The target is a RidA family protein from Formimonas warabiya, and the binder is a nanobody, numbered sequentially along its chain.

Target sequence: MSIDPVTDELKPGTMKEEATLALDNLLKVVKGLGAAIEDVLFVNVYITDMKEFPEFNQVYTGIFKENPPARATLCVKELYGGLKIEITAIVAVDK

Starting nanobody: EVQLVESGGGVVQPGGSLRLSCVASRIPLPFVRAAWYRQTPGNQRDWLATIFIVGNAFYADSVKGRFTVSRDNAKNTVYLQMNSLRPEDTALYYCRDSDFDYWGQGTLVTVSS

The site is a helical surface running from target Thr20 to Lys31, flanked by Ile63 and an N-terminal loop containing Pro5 and Val6. It mixes hydrophobic side chains with charged ones, including Asp24 and Lys28. All structures and outcomes here are computed, and none was measured experimentally. Each variant is compared with its parent, the best design up to that point.

## Variant 1: CDR2

Val54Ile with Asn56Val gives a predicted gain. Ile54 keeps valine's backbone hydrogen bond to target Asp24 and its packing against Leu23, Asp24, Leu27 and Ile63, and also reaches Thr20. Val56 gives up asparagine's hydrogen bond to target Thr20 but still rests against it. Extra nonpolar coverage plausibly helps, though either substitution could be responsible. Both carry forward.

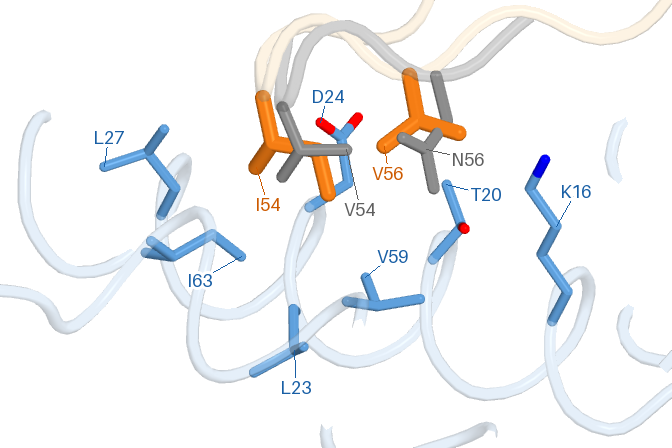
Val54Ile and Asn56Val near target Thr20, Asp24, Leu27 and Ile63, with old side chains gray, new ones orange and target residues blue. The close-ups each come from a single predicted structure, whose polar contacts are dashed; a bond that most other predictions lack is treated as absent in the text.

## Variant 2: CDR1

Pro30Asp plus Phe31Asp is computed to be favorable. Binder Phe31 lay against target Lys31, whereas Asp31 forms a salt bridge with it. Asp30 grazes the same lysine, where proline had no steady contact. Charge pairing seems to suit this spot, even though binder Arg33 loses its salt bridge to target Asp8. Both aspartates stay.

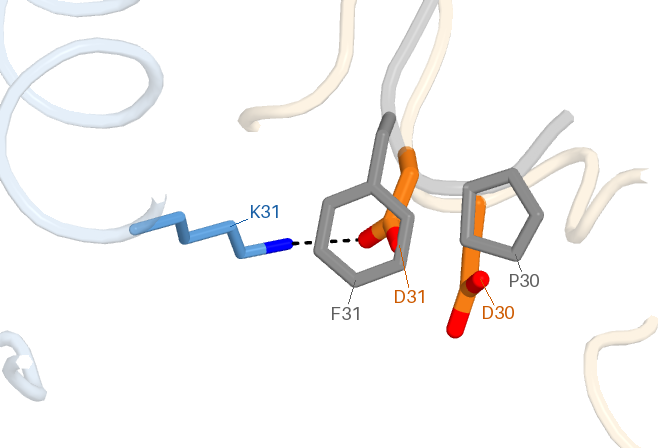
Phe31Asp and Pro30Asp beside target Lys31.

## Variant 3: CDR2 and CDR3

Thr50Ile, Ile54Leu, Val56Asp and Asp99Tyr come out far behind in the prediction. No reliable binding mode emerges, so only the old contacts offer clues. Binder Asp99 paired with target Lys28, which tyrosine cannot do ionically, and Asp56 puts a charge where valine covered target Thr20. The parent stands.

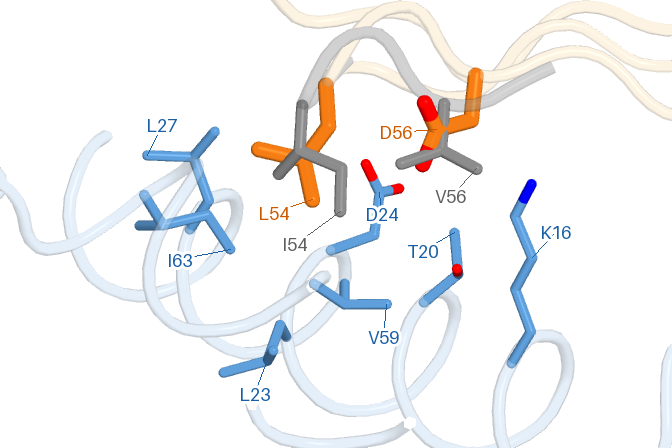
Ile54Leu and Val56Asp with target Thr20, Leu23, Asp24, Leu27 and Ile63.

## Variant 4: CDR2 and CDR3

Phe52Ser, Ala57Asp, Phe58Tyr and Arg96Lys bring a large predicted loss. The model cannot place this nanobody with confidence. In the parent, Phe52 covers target Ile3, Thr20, Leu21 and Asp24, and serine is probably too small and polar to stand in for it. The other three substitutions may contribute, and none is kept.

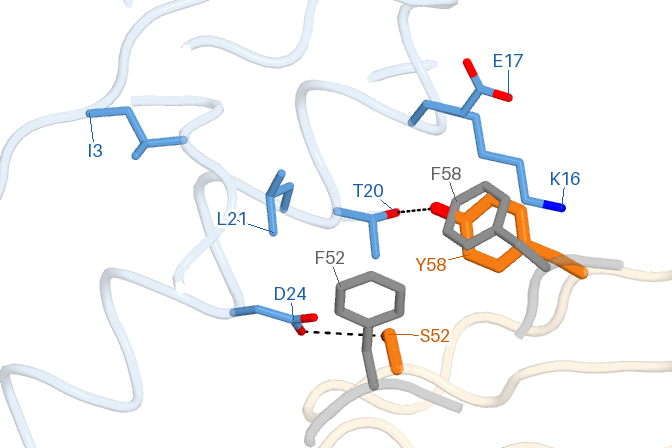
Phe58Tyr and Phe52Ser near target Ile3, Glu17, Thr20, Leu21 and Asp24.

## Variant 5: CDR2 and CDR3

Val56His, Ala57Ser, Phe58Asn and Arg96Val are computed to be strongly unfavorable. The docking becomes uncertain. Binder Val56 and Phe58 both leaned on target Thr20, with Phe58 also covering Ile3, Lys16 and Glu17. Making both polar may strip too much packing at once, so the parent remains.

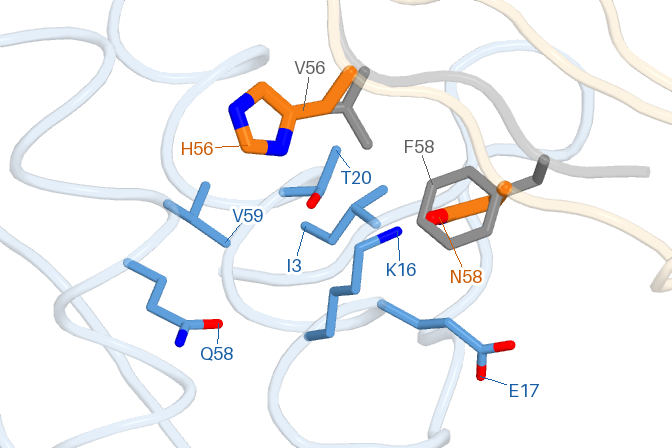
Phe58Asn and Val56His near target Ile3, Lys16, Glu17 and Thr20.

## Variant 6: CDR1 and CDR3

With Arg33Met, Arg96Glu, Ser98Gly and Asp99Gly, the design falls far behind in the prediction. No dependable complex results. Arg33's salt bridge to target Asp24 and hydrogen bond to Asn25 are removed, along with Asp99's bridge to target Lys28. Two glycines may also loosen CDR3. The set is discarded.

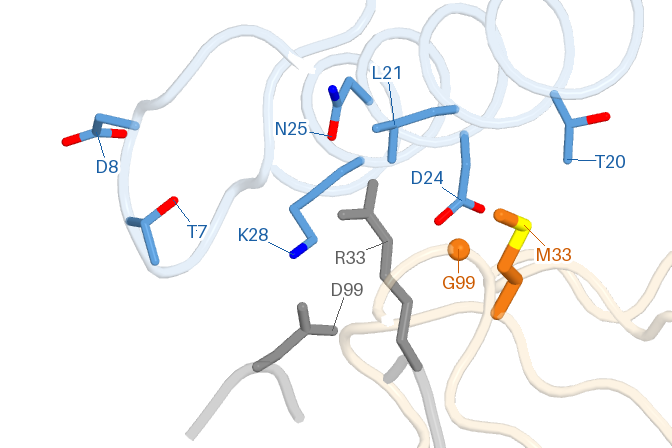
Arg33Met and Asp99Gly with target Asp24, Asn25 and Lys28.

## Variant 7: all three CDRs

Val32Leu, Phe52Leu, Phe58Arg and Ser98Val come out ahead in the prediction. The nanobody shifts on the target. Arg58 trades phenylalanine's broad packing for a salt bridge to target Asp4 and contact with Leu21, although it sits near the like charge of Lys11. Leu52 holds target Leu21 and Asp24 but releases Ile3 and Thr20. Val98 packs against target Pro5 and Val6, where serine only brushed Pro5. Position 32 still makes no steady contact.

Elsewhere, binder Arg33 gains packing on target Pro5 and Lys28, while Ile54 leaves target Leu23 and Leu27. A better grip on the target's N-terminal loop may explain the result, but no single substitution can be credited. All four enter the parent.

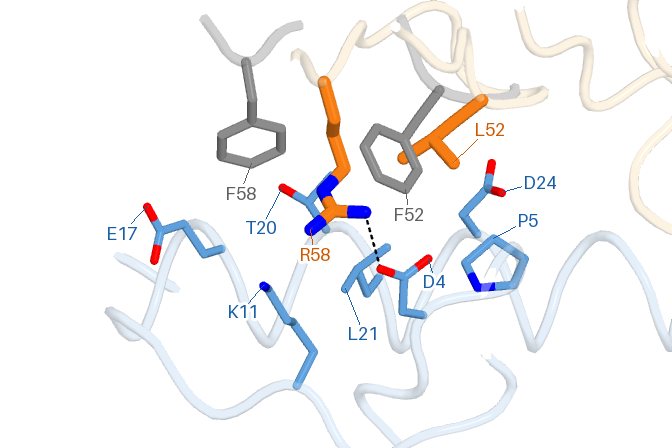
Phe58Arg and Phe52Leu near target Asp4, Lys11, Leu21 and Asp24.

## Variant 8: CDR2 and CDR3

Leu52Trp, Ile53Leu, Val56Pro and Asp99Tyr produce a large predicted loss. There is no trustworthy structure to inspect. Tryptophan may crowd the space leucine filled beside target Leu21 and Asp24, proline could distort CDR2, and the salt bridge to target Lys28 is again removed. Nothing carries forward.

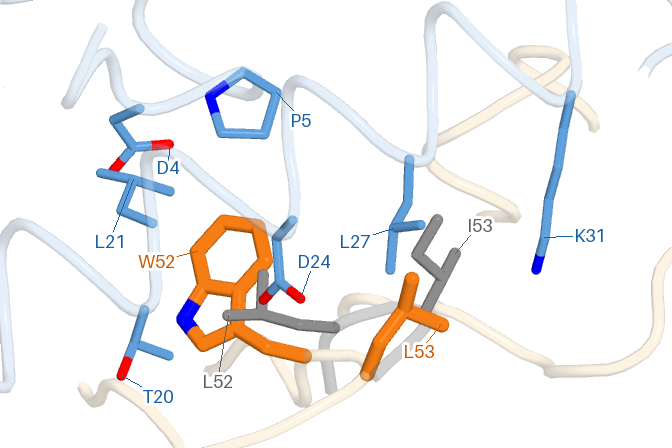
Ile53Leu and Leu52Trp with target Leu21, Asp24, Leu27 and Lys31.

## Variant 9: CDR1 and CDR2

The combination of Asp31Ser, Thr50Ser, Ile54Val and Val56Leu is computed to be unfavorable. Ser31 still touches target Lys31 but cannot form the salt bridge. Two substitutions each trim a carbon: Ser50 only skims target Val6, which threonine packed against, and Val54 no longer reaches target Thr20. Leu56 keeps valine's contact with Thr20. Several small losses probably add up, and the parent is retained.

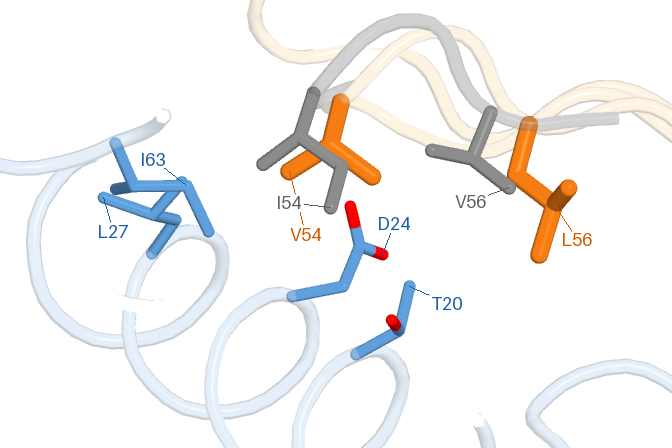
Ile54Val and Val56Leu near target Thr20, Asp24, Leu27 and Ile63.

## Variant 10: CDR1 and CDR3

Leu29Val with Asp101Asn is essentially neutral in the prediction. Neither position contacts the target steadily, before or after. Binder Arg58's salt bridge to target Asp4 and Asp30's backbone hydrogen bond to target Lys31 both disappear, which suggests that neither is decisive. The parent is unchanged.

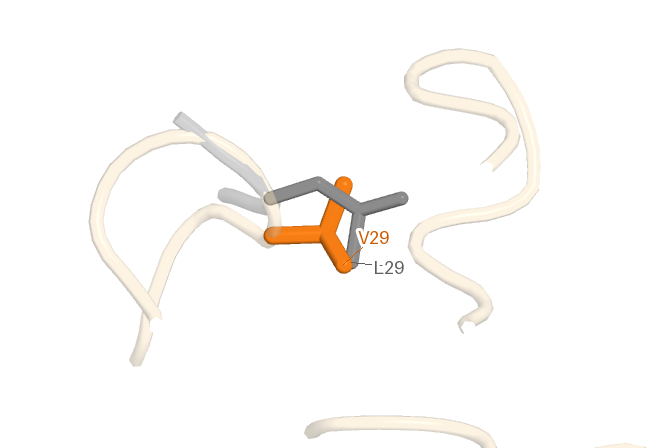
Leu29Val, with no target residue close enough to be drawn.

## Variant 11: CDR2

Thr50Ser and Leu52Tyr come out behind in the prediction. Tyr52 hydrogen-bonds to target Asp4 and packs on Pro5 and Asp24, but gives up leucine's contact with Leu21. Ser50 again loosens the contact with target Val6. The new hydrogen bond apparently does not repay the lost hydrophobic packing, and both substitutions are dropped.

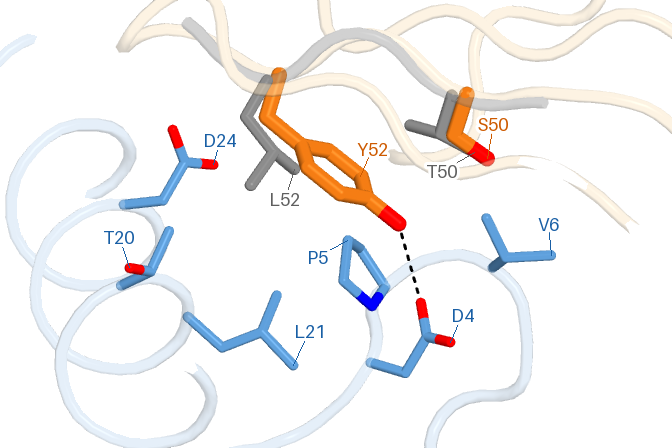
Leu52Tyr and Thr50Ser near target Asp4, Pro5, Val6, Leu21 and Asp24.

## Variant 12: CDR1 and CDR3

Arg33Asn plus Val98Glu is computed to be highly unfavorable. The model finds no convincing placement. Asparagine lacks the length and charge that let Arg33 lie along target Pro5 and Lys28 while pairing with Asp24. Glu98 introduces a charge where valine met nonpolar target Pro5 and Val6. Either could be costly, and neither is adopted.

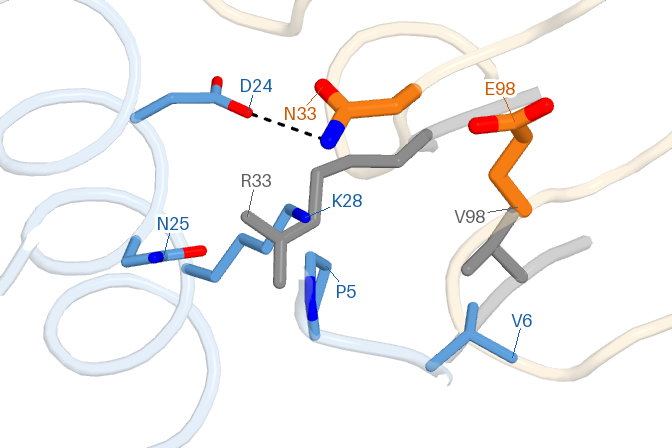
Arg33Asn and Val98Glu with target Pro5, Val6, Asp24, Asn25 and Lys28.

## Variant 13: CDR2 and CDR3

Val56Tyr with Asp99Ser gives a predicted loss. Tyr56 keeps the contact with target Thr20 and adds Lys16. Ser99 offers target Lys28 only a hydrogen bond, where aspartate supplied packing and a salt bridge. The missing charge is the likelier cause, though it is not isolated. The parent stays.

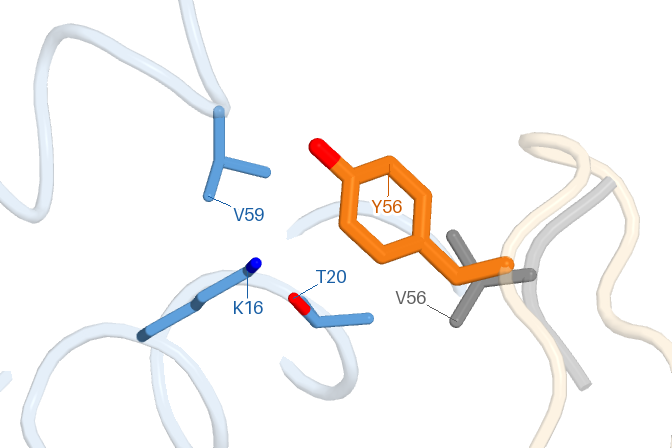
Val56Tyr near target Lys16, Thr20 and Val59.

## Variant 14: CDR1 and CDR2

Arg33Leu and Leu52Val leave the design far behind in the prediction. Its position on the target is unresolved. Leucine cannot reproduce arginine's polar bonds to target Asp24 and Asn25, and the shorter Val52 may fall short of target Leu21. Both are rejected.

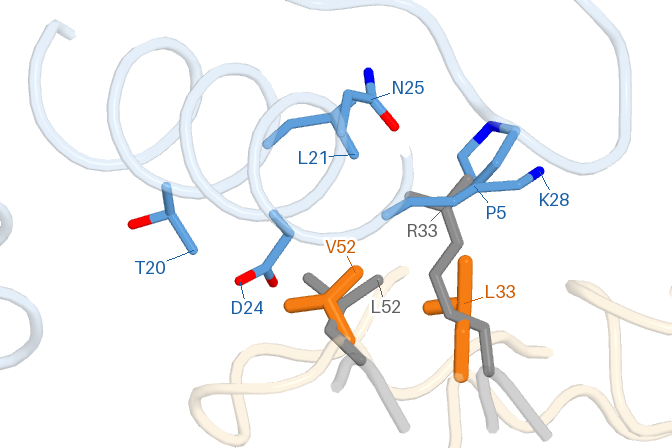
Arg33Leu and Leu52Val with target Leu21, Asp24, Asn25 and Lys28.

## Variant 15: all three CDRs

Leu29Val, Ile53Leu, Ala57Val and Phe100Thr yield a predicted gain. Leu53 retains the backbone hydrogen bond to target Asp24 and the packing on Leu27 and Lys28. It exchanges contact with target Lys31 for packing on Asp24, which binder Ile54 gives up. Val29, Val57 and Thr100 make no steady contact, although Phe100 had brushed target Lys28.

These modest changes do not clearly explain the gain. Ile53Leu also appeared in variant 8, so a losing combination can contain an acceptable substitution. All four carry forward.

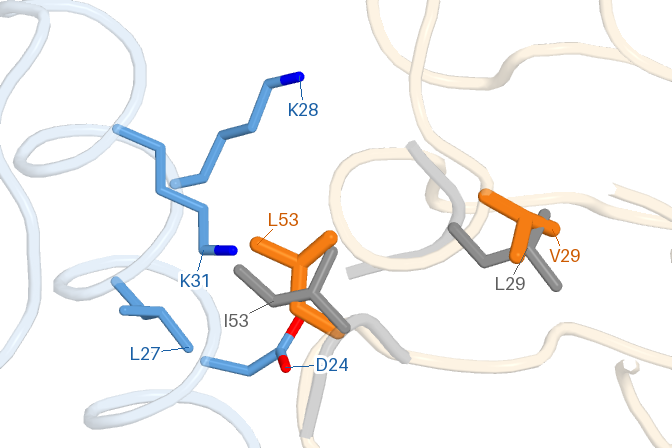
Ile53Leu and Leu29Val, with target Asp24, Leu27, Lys28 and Lys31 drawn.

## Variant 16: CDR3

Val98Ile with Asp99Tyr is computed to be strongly unfavorable. Ile98 touches target Pro5 and Val6, where the parent's valine now reaches only Pro5. Tyr99 still packs on target Lys28 but has no salt bridge. Since packing increases elsewhere too, the lost charge pair is the leading suspect. The parent holds.

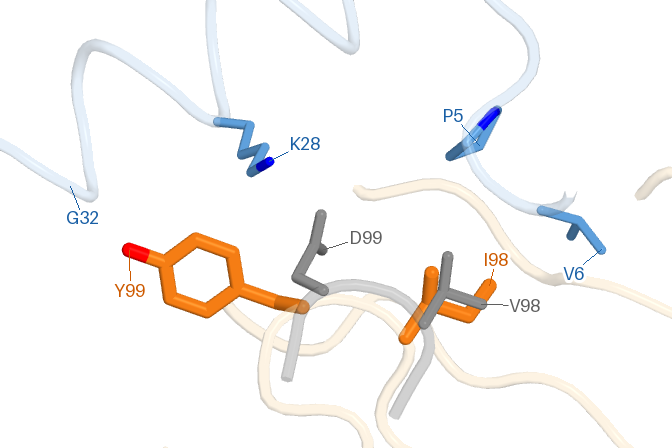
Val98Ile and Asp99Tyr near target Pro5, Val6 and Lys28.

## Variant 17: CDR1 and CDR2

Arg33Ser and Arg58His cause a large predicted loss. No credible binding mode remains. The arginines formed salt bridges with target Asp24 and Asp4, respectively. Variant 10 lost the Asp4 bridge with little effect, which points toward position 33. Neither substitution is kept.

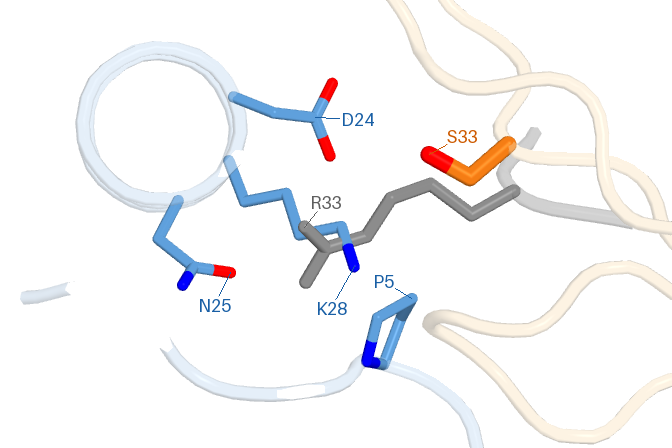
Arg33Ser with target Pro5, Asp24, Asn25 and Lys28.

## The resulting design

The best design is variant 15, which also inherits the substitutions of variants 1, 2 and 7. It comes out far ahead of the start in the prediction, with a confidently modelled interface.

Final nanobody: EVQLVESGGGVVQPGGSLRLSCVASRIPVDDLRAAWYRQTPGNQRDWLATILLIGVVRYADSVKGRFTVSRDNAKNTVYLQMNSLRPEDTALYYCRDVDTDYWGQGTLVTVSS

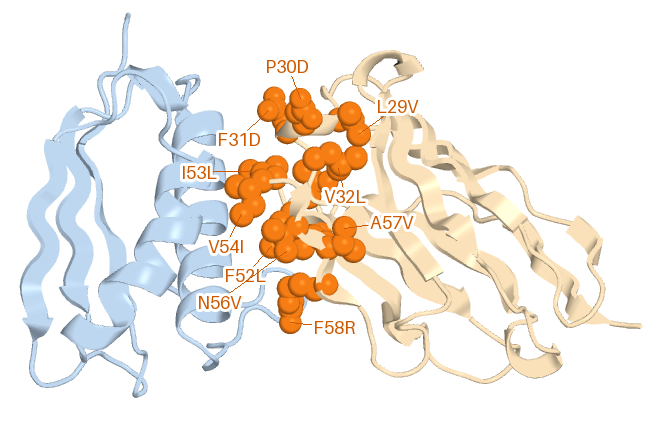
The final complex, with the target pale blue, the binder pale orange and side chains that differ from the start as orange spheres.

## What this target wants

The predictions favor complementary charges along the target helix: binder Arg33 against Asp24 and Asn25, binder Asp99 against Lys28, and binder Asp31 against Lys31. Every variant replacing Arg33 or Asp99 fell behind, though always alongside other substitutions. Binder Arg58's pairing with target Asp4 looks less essential.

Around these charges, they favor medium-sized aliphatic side chains. Binder Leu52 covers target Leu21, Leu53 covers Leu27 and Lys28, Ile54 meets Ile63, and Val56 rests on Thr20, while the backbone at 53 and 54 hydrogen-bonds to target Asp24. Binder Trp47 and Thr50 cover target Val6, and Val98 covers Pro5.

On this computed evidence, avoid neutralizing binder positions 33 or 99, trimming 50 or 54, placing very small or bulky residues at 52, or putting acids at 56 or 98. Added packing did not rescue the variants that lost the salt bridge to target Lys28.